# Mutating a minibinder against a PTS sugar transporter

The target is a PTS sugar transporter from Bacillota, or possibly one domain of it.

Target sequence: MIKLLRVDYRLVHGQVAISWSRHIGADCILVANDEVAKDEMRQSMLRLSKPQGMKLVIKSIEDSVKSIKSGVTDKYKMFIVVNNIQDVERLAKEIPELNYVNLGVLPANENTKALSKAINVTSEDVKTLKKLLAKNIEIDIQQVPTEAITHVDEKLLES

Starting minibinder: GLFSFKTEEERQRVFNRLDRIRDRLMYRLYEAEHSPSKDKRLIRILRILLFIVAALMREAQDQ

In silico complex, binder last:
Amino acid sequence: MIKLLRVDYRLVHGQVAISWSRHIGADCILVANDEVAKDEMRQSMLRLSKPQGMKLVIKSIEDSVKSIKSGVTDKYKMFIVVNNIQDVERLAKEIPELNYVNLGVLPANENTKALSKAINVTSEDVKTLKKLLAKNIEIDIQQVPTEAITHVDEKLLES
Amino acid sequence: GLFSFKTEEERQRVFNRLDRIRDRLMYRLYEAEHSPSKDKRLIRILRILLFIVAALMREAQDQ
């Protein structure tokens, strides 16, 4: 069962991952990322940051989709994390149960505009978010579970 | 281990300080990876520093 899909450029961040896992009742974190799936140093860093009592699984986007479609993940209360909005679209195309996306943290760079203090997006990201909204996927900005939710709509994306 | 804490408050303070350093390093790595220059030496140094800080955080947590 997929409990949450979250975007966070850090992927797994200790206290935030613990808070979210408890809030949603997760027992497994799936880190879905093509680059991390091939990078042993980054995998080691993520495993050091794993919350106690959680299972941590690292897979490419393609392998994540295969595992979910096969049903082998159905027994877990899954917390899925990605580090970019493009990979949200890749998962959502293949997994019709994904109807909700949490935007956690995406920092600013020279190509971004701010949707909130914590969420900065490129023009390409805006295009992708509009496609997700058009598919009736709910998108909320919320860095930590105790923070007020900011709903993402066309008006916010145009501001 | 690398730490010898006398109280839970002391352990939590050290853990929180390391966590703030990790956040700063994560942001610096993000900047370096998204910079036009893509300084590969800086990226490598930041990845190593992040690994060290994460290992120290795990040590502080396991006390």

All structures and binding effects described here come from computational prediction, and none has been measured.

## R58V

R58, on the binder's second helix, rests against the target's L48. Up, down or flat: how does R58V move predicted binding relative to the parent, meaning the best design so far?

Down. The variant has no reliably modelled position on the target, so its contacts cannot be read. Valine is hydrophobic but short, and may lack the reach of arginine. The starting design remains the parent.

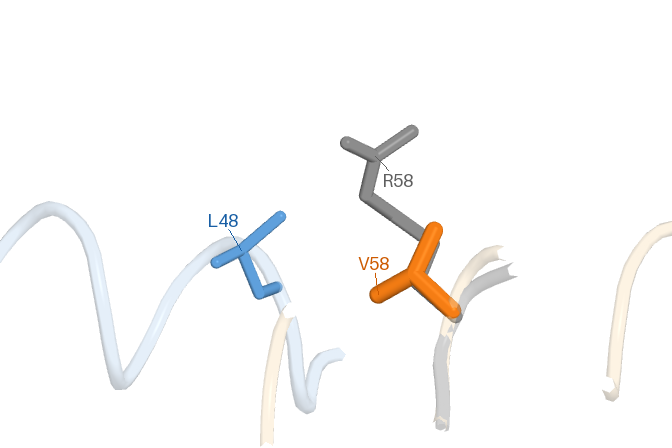
R58V beside target L48, with the variant laid onto the parent's pose, the old side chain in gray, the new one in orange and the target residue in blue. The close-ups each come from a single predicted structure, whose polar contacts are dashed; a bond that most other predictions lack is treated as absent in the text.

## Y30V

Y30, on the binder's first helix, lies against target Y9 and P107 and hydrogen-bonds to N109 and the backbone of P107. Does Y30V raise predicted binding?

It doesn't; it lowers it. The bound arrangement becomes uncertain. Valine has neither a broad ring to lay against proline and tyrosine nor a hydroxyl for hydrogen bonding, and either loss could be responsible. Y30 stays.

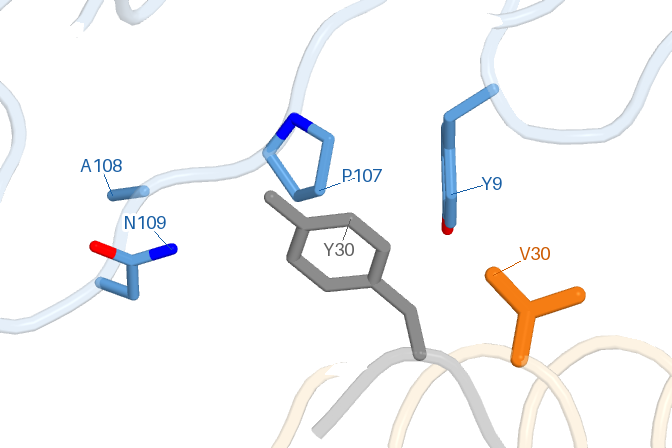
Y30V with target Y9, P107, A108 and N109.

## R58E

R58E reverses the charge of the binder arginine that leans on target L48. Is the variant predicted to be a stronger binder than the parent, or a weaker one?

A weaker one. No trustworthy complex emerges. Glutamate is shorter than arginine and brings a carboxylate toward a hydrophobic leucine. Taken with the valine result, this suggests that the position favors length, positive charge or both. The mutation is dropped.

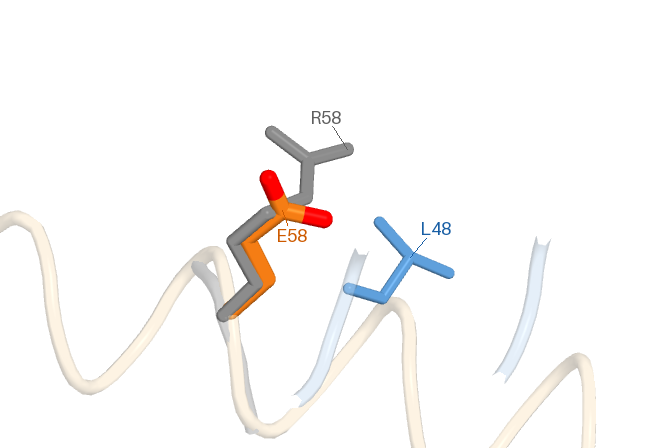
R58E near target L48, with the variant laid onto the parent's pose.

## L50F

On the second helix, binder L50 meets target M45. What does L50F do to computed binding strength?

It decreases, and the binder can no longer be placed with confidence. Phenylalanine often pairs well with methionine, so the likelier problem is shape: a rigid ring may need more room than this site offers. The parent keeps its leucine.

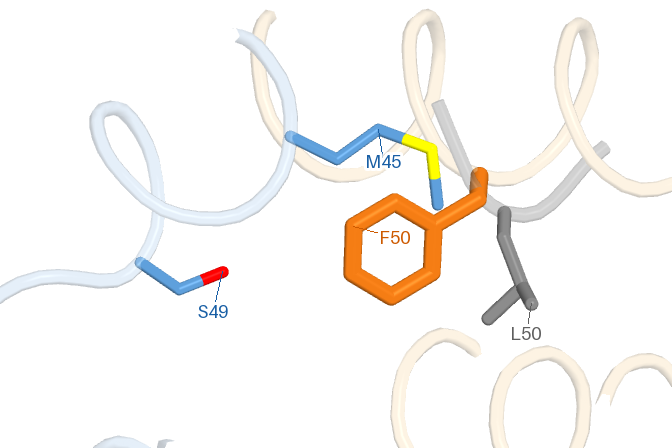
L50F with target M45 and S49.

## D23N

Binder D23, on the first helix, forms a salt bridge with target R10 and a hydrogen bond with H13. Is predicted binding up, down or flat after D23N?

Down. The modelled complex is too uncertain to show what asparagine touches. Because it is nearly the same size as aspartate but neutral, losing the charge that pairs with R10 is the most plausible cause. D23 is retained.

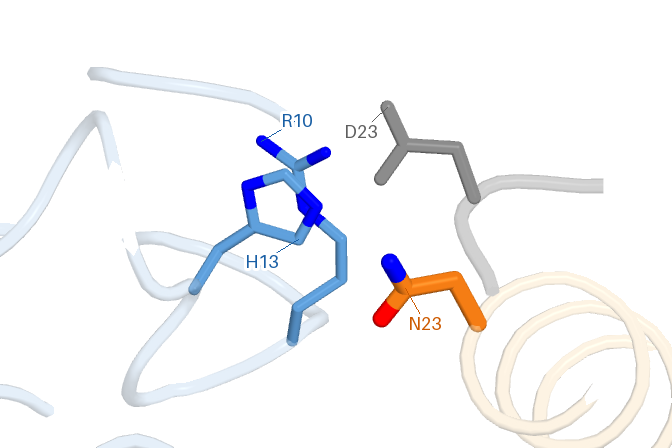
D23N with target R10 and H13.

## M26F

M26 sits about a turn beyond D23 on the binder's first helix, touching target Y9 and R10. Say whether M26F raises predicted binding.

It does. F26 keeps both neighbors and also reaches target H13. Tyrosine, arginine and histidine all have flat groups that can lie against an aromatic ring, so phenylalanine probably fills this patch better than flexible methionine. The M26F design becomes the parent.

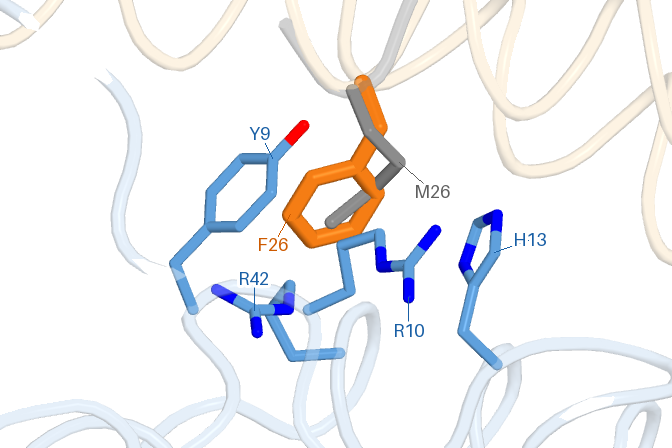
M26F with target Y9, R10, H13 and R42.

## Q61M

Q61, near the end of the binder's second helix, has no lasting contact with the target. Which better describes the modelled Q61M variant: stronger than the parent, or weaker?

Neither; it is predicted to bind about equally. Methionine also finds no consistent partner, and a more hydrophobic side chain presumably adds little when it has no target surface to cover. The parent is unchanged.

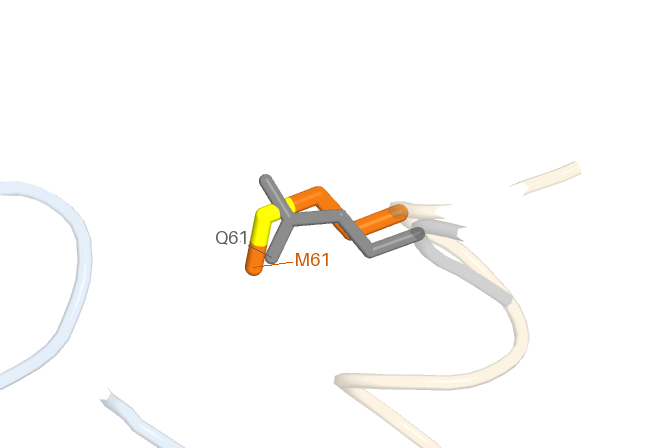
Q61M, with no target residue close enough to be drawn.

## Y27E

Y27, on the binder's first helix, rests on target P107. Identify the impact of Y27E on predicted binding strength.

It decreases. E27 only grazes target Y9 and no longer covers P107. Binder Y30 loses its hydrogen bond to target N109, and binder A54 parts from target L48, although binder L50 gains contact with target M45. A charged side chain seems a poor substitute for a ring against proline, and the disturbance appears to spread. Y27 stays.

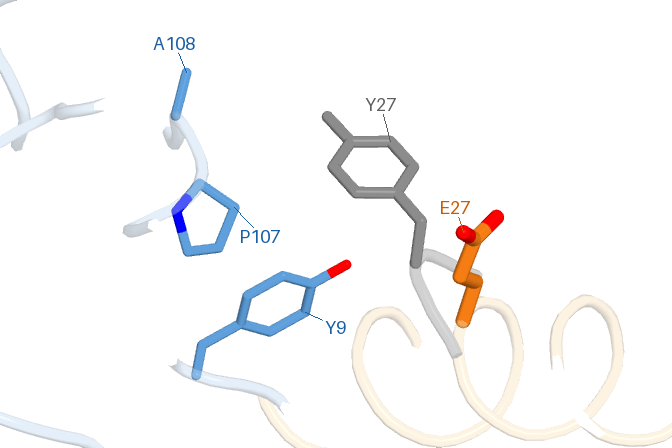
Y27E with target Y9, P107 and A108.

## A54W

The methyl group of binder A54, on the second helix, touches target L48. Does A54W send predicted binding up or down, or leave it flat?

Down, by a large margin. The variant settles into no dependable binding arrangement. Where even alanine reaches the target, the surfaces are already close, and tryptophan probably forces them apart. The mutation is discarded.

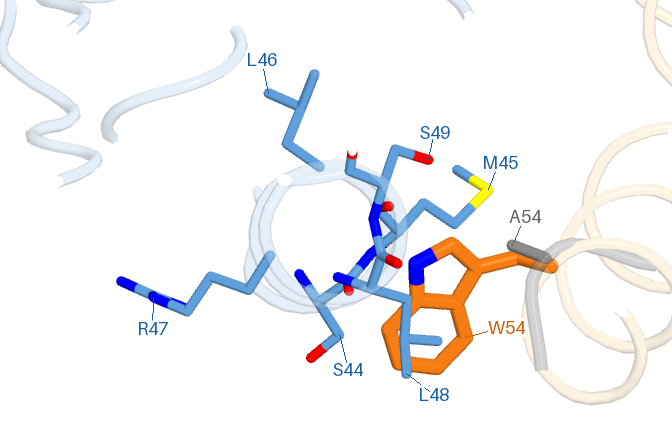
A54W with target S44, M45, L46, R47, L48 and S49, the variant laid onto the parent's pose.

## R58V with M26F in place

Binder R58 still lies against target L48 in the parent carrying F26. Does R58V raise predicted binding in this setting?

It doesn't; it lowers it again. This time the contacts are readable: V58 still touches L48, while binder F26 picks up target R42 and binder L50 picks up target M45. These contacts do not explain the decline, though lost length or charge remains a possibility. R58 is kept.

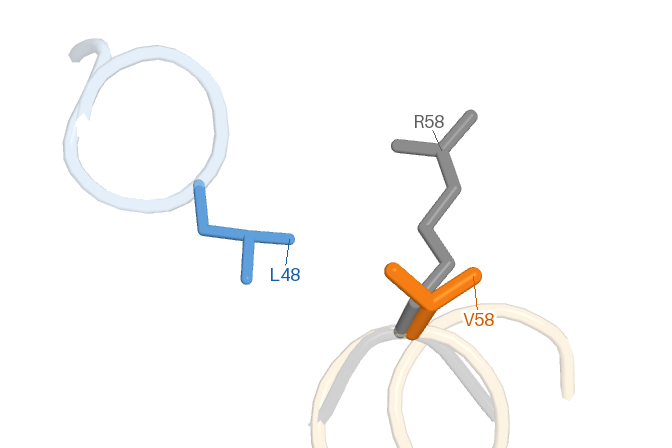
R58V beside target L48, with the parent laid onto the variant's pose.

## A55F

Binder A55, on the second helix, only brushes target L48. Should A55F be expected to give a stronger binder than the parent, or a weaker one?

Neither; predicted binding is about the same. F55 still only skims L48, and binder F26 gains contact with target R42. Unlike its neighbor at 54, position 55 probably points far enough away from the interface to accommodate a ring without profiting from it. The mutation is not carried forward.

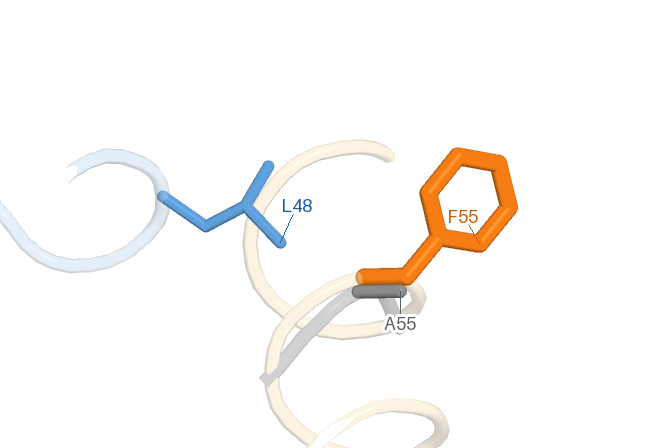
A55F beside target L48.

## R22Q

R22, on the binder's first helix, lies against target H13 and hydrogen-bonds to S49. What is the impact of R22Q on computed binding strength?

It increases greatly. Q22 keeps the H13 contact and gives up the bond to S49. Earlier along the helix, binder Q12 now hydrogen-bonds to target Q15, and binder F15 settles against target G14 and I18. A shorter, neutral side chain may let this end of the helix approach more closely, perhaps also easing repulsion from target R10. The parent is now M26F/R22Q.

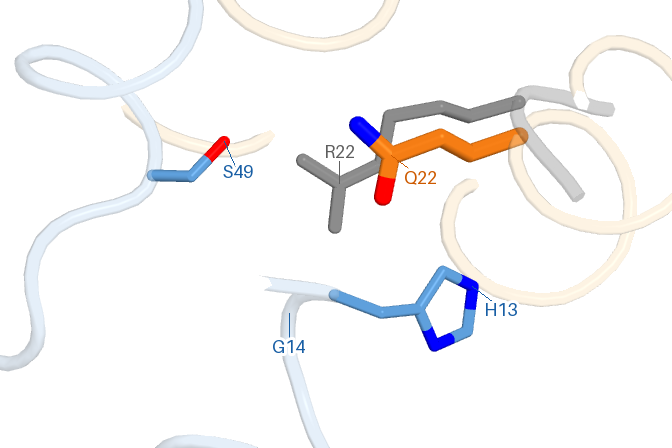
R22Q with target H13, G14 and S49.

## L50F with M26F/R22Q in place

In this parent, binder L50 makes only glancing contact with target M45. Up, down or flat: how does L50F affect predicted binding now?

Down, and sharply. F50 does press against M45, and binder D19 gains a hydrogen bond to target H13. However, binder F26 loses M45, and binder Y30 loses both its bond to the target's P107 backbone and its close fit against N109. The ring appears to win a local contact at the cost of unseating the first helix. L50 stays.

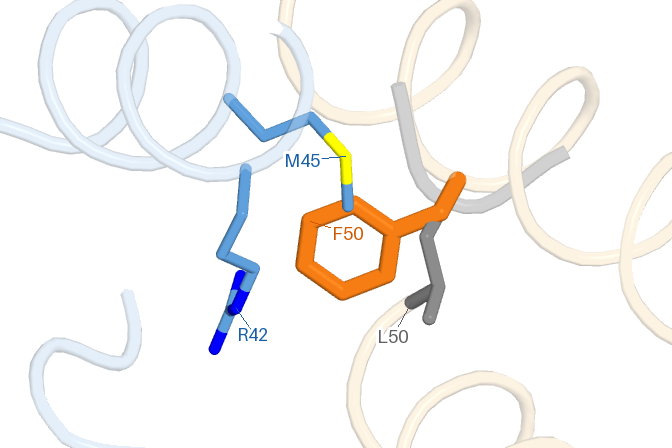
L50F with target R42 and M45.

## E9A

E9, early in the binder's first helix, has no regular partner on the target. Say whether E9A raises predicted binding.

It doesn't; the prediction is flat. A9 likewise makes no persistent contact. Both residues suit a helix, and the charge here seems to matter little to the interface. This step leaves the parent as it is.

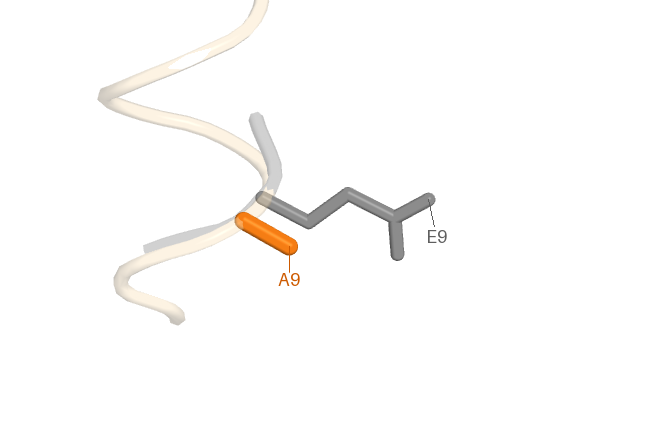
E9A, with no target residue near enough to be shown.

## L50V

L50V shortens the binder leucine that lightly touches target M45. Is the modelled variant a stronger binder than the parent, or a weaker one?

Neither; it is predicted to bind equivalently. V50 sits against M45, and binder A54 shifts from target L48 to M45. Binder D19 gains a hydrogen bond to target H13 and contact with G14. The site apparently absorbs a smaller aliphatic residue more easily than an aromatic one, but with no clear gain the parent keeps L50.

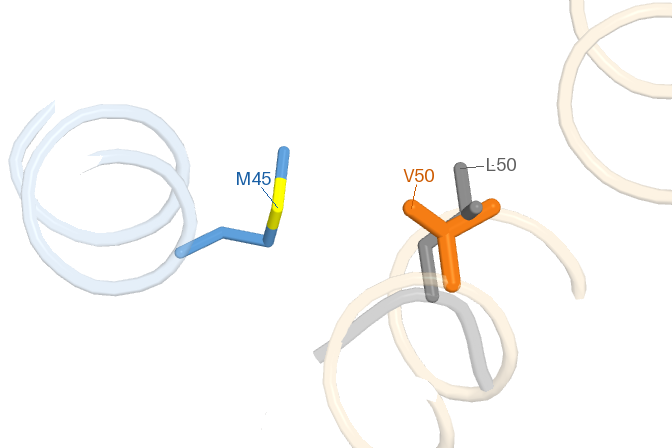
L50V beside target M45.

## Y30R

Binder Y30 now nestles among target Y9, P107, A108 and N109, hydrogen-bonding to N109 and the P107 backbone. Identify the effect of Y30R on predicted binding strength.

It decreases. R30 merely grazes Y9. Binder D19 gains a salt bridge and a backbone hydrogen bond with target R10, and binder Q22 also bonds to R10. Meanwhile, binder F15, D19 and Q22 lose their links to target I18, Q15 and H13, respectively.

Neither valine nor arginine substitutes for tyrosine, which suggests that this target loop favors a flat ring with a polar tip. Y30 is retained.

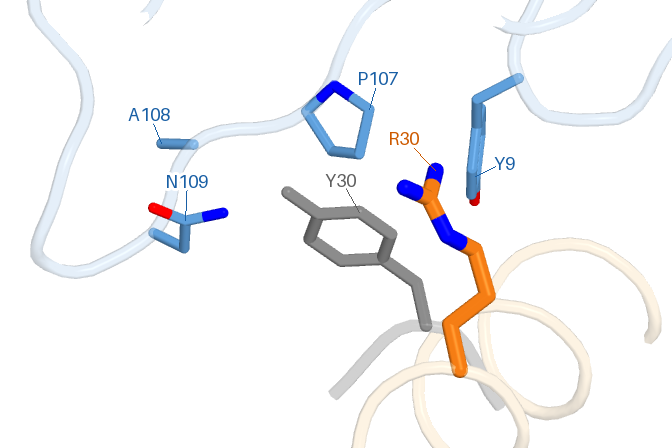
Y30R with target Y9, P107, A108 and N109.

## R58K

Binder R58 rests on target L48 and hydrogen-bonds to the backbones of L48 and K50, close to the positive charge of K50. Is predicted binding up, down or flat with R58K?

Flat. K58 keeps the L48 contact without those hydrogen bonds. Binder Q22 gains a bond to the target's G14 backbone, while binder Q61 touches target Q52 and binder D62 hydrogen-bonds to it. These gains may compensate, or a long, positive side chain may be all the position needs, which would fit the valine and glutamate results. The parent keeps R58.

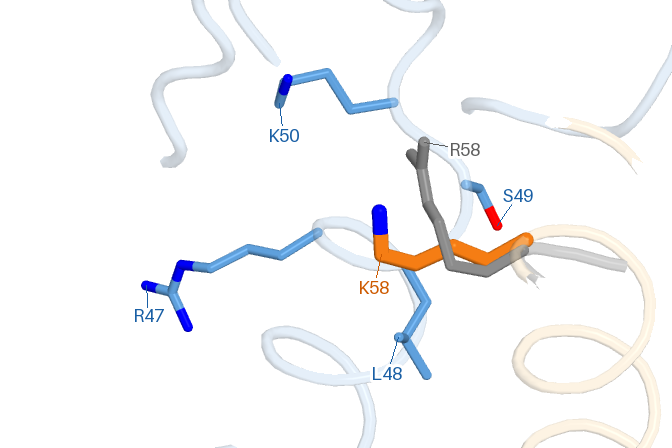
R58K with target R47, L48, S49 and K50.

## F51Y

F51, on the binder's second helix, lies across target M41, S44, M45 and L48. Does F51Y raise predicted binding?

It doesn't; computed binding is flat. Y51 holds on to S44, M45 and L48, though not M41. The shared ring probably does most of the work, with the hydroxyl tolerated but finding no hydrogen-bond partner on the target. The mutation is not adopted.

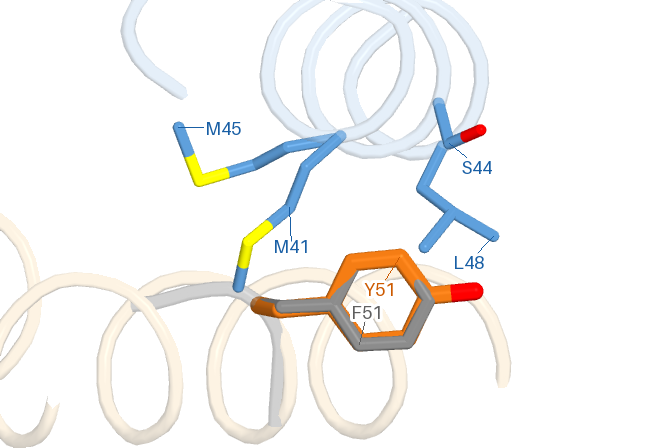
F51Y with target M41, S44, M45 and L48.

## The resulting design

The best design overall carries M26F/R22Q. It is predicted to bind far better than the starting minibinder, and its interface is modelled with confidence.

Final sequence: GLFSFKTEEERQRVFNRLDRIQDRLFYRLYEAEHSPSKDKRLIRILRILLFIVAALMREAQDQ

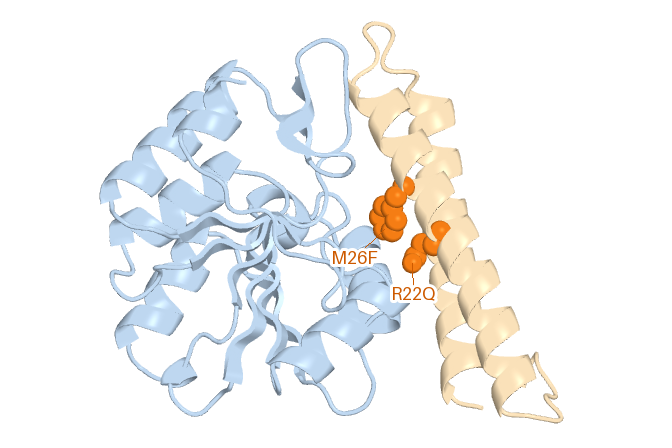
The whole final complex, with the target in pale blue, the binder in pale orange and the M26F/R22Q side chains as orange spheres.

## What this target wants from a binder

On the binder's first helix, the predictions favor a cluster of aromatic residues: F26 against target Y9, R10, H13 and M45, Y27 against P107, and Y30 along the loop from P107 to N109. They also favor a negative charge at binder position 23, opposite target R10. At position 22, glutamine does much better than arginine, apparently by letting binder Q12 and F15 engage the target helix bearing G14, Q15 and I18.

The second helix covers target M41, M45 and L48. Here the predictions favor leucine or valine at binder position 50, phenylalanine or tyrosine at 51, a small residue such as alanine at 54, and arginine or lysine at 58. Binder R47 forms a modelled salt bridge with target D39, though no step tests its value.

The predictions argue against bulky rings at binder positions 50 and 54, removing the rings at 27 and 30, neutralizing D23, and placing valine or glutamate at 58. The mutations tried at 9, 55 and 61, which meet the target faintly or not at all, leave expected binding about where it is.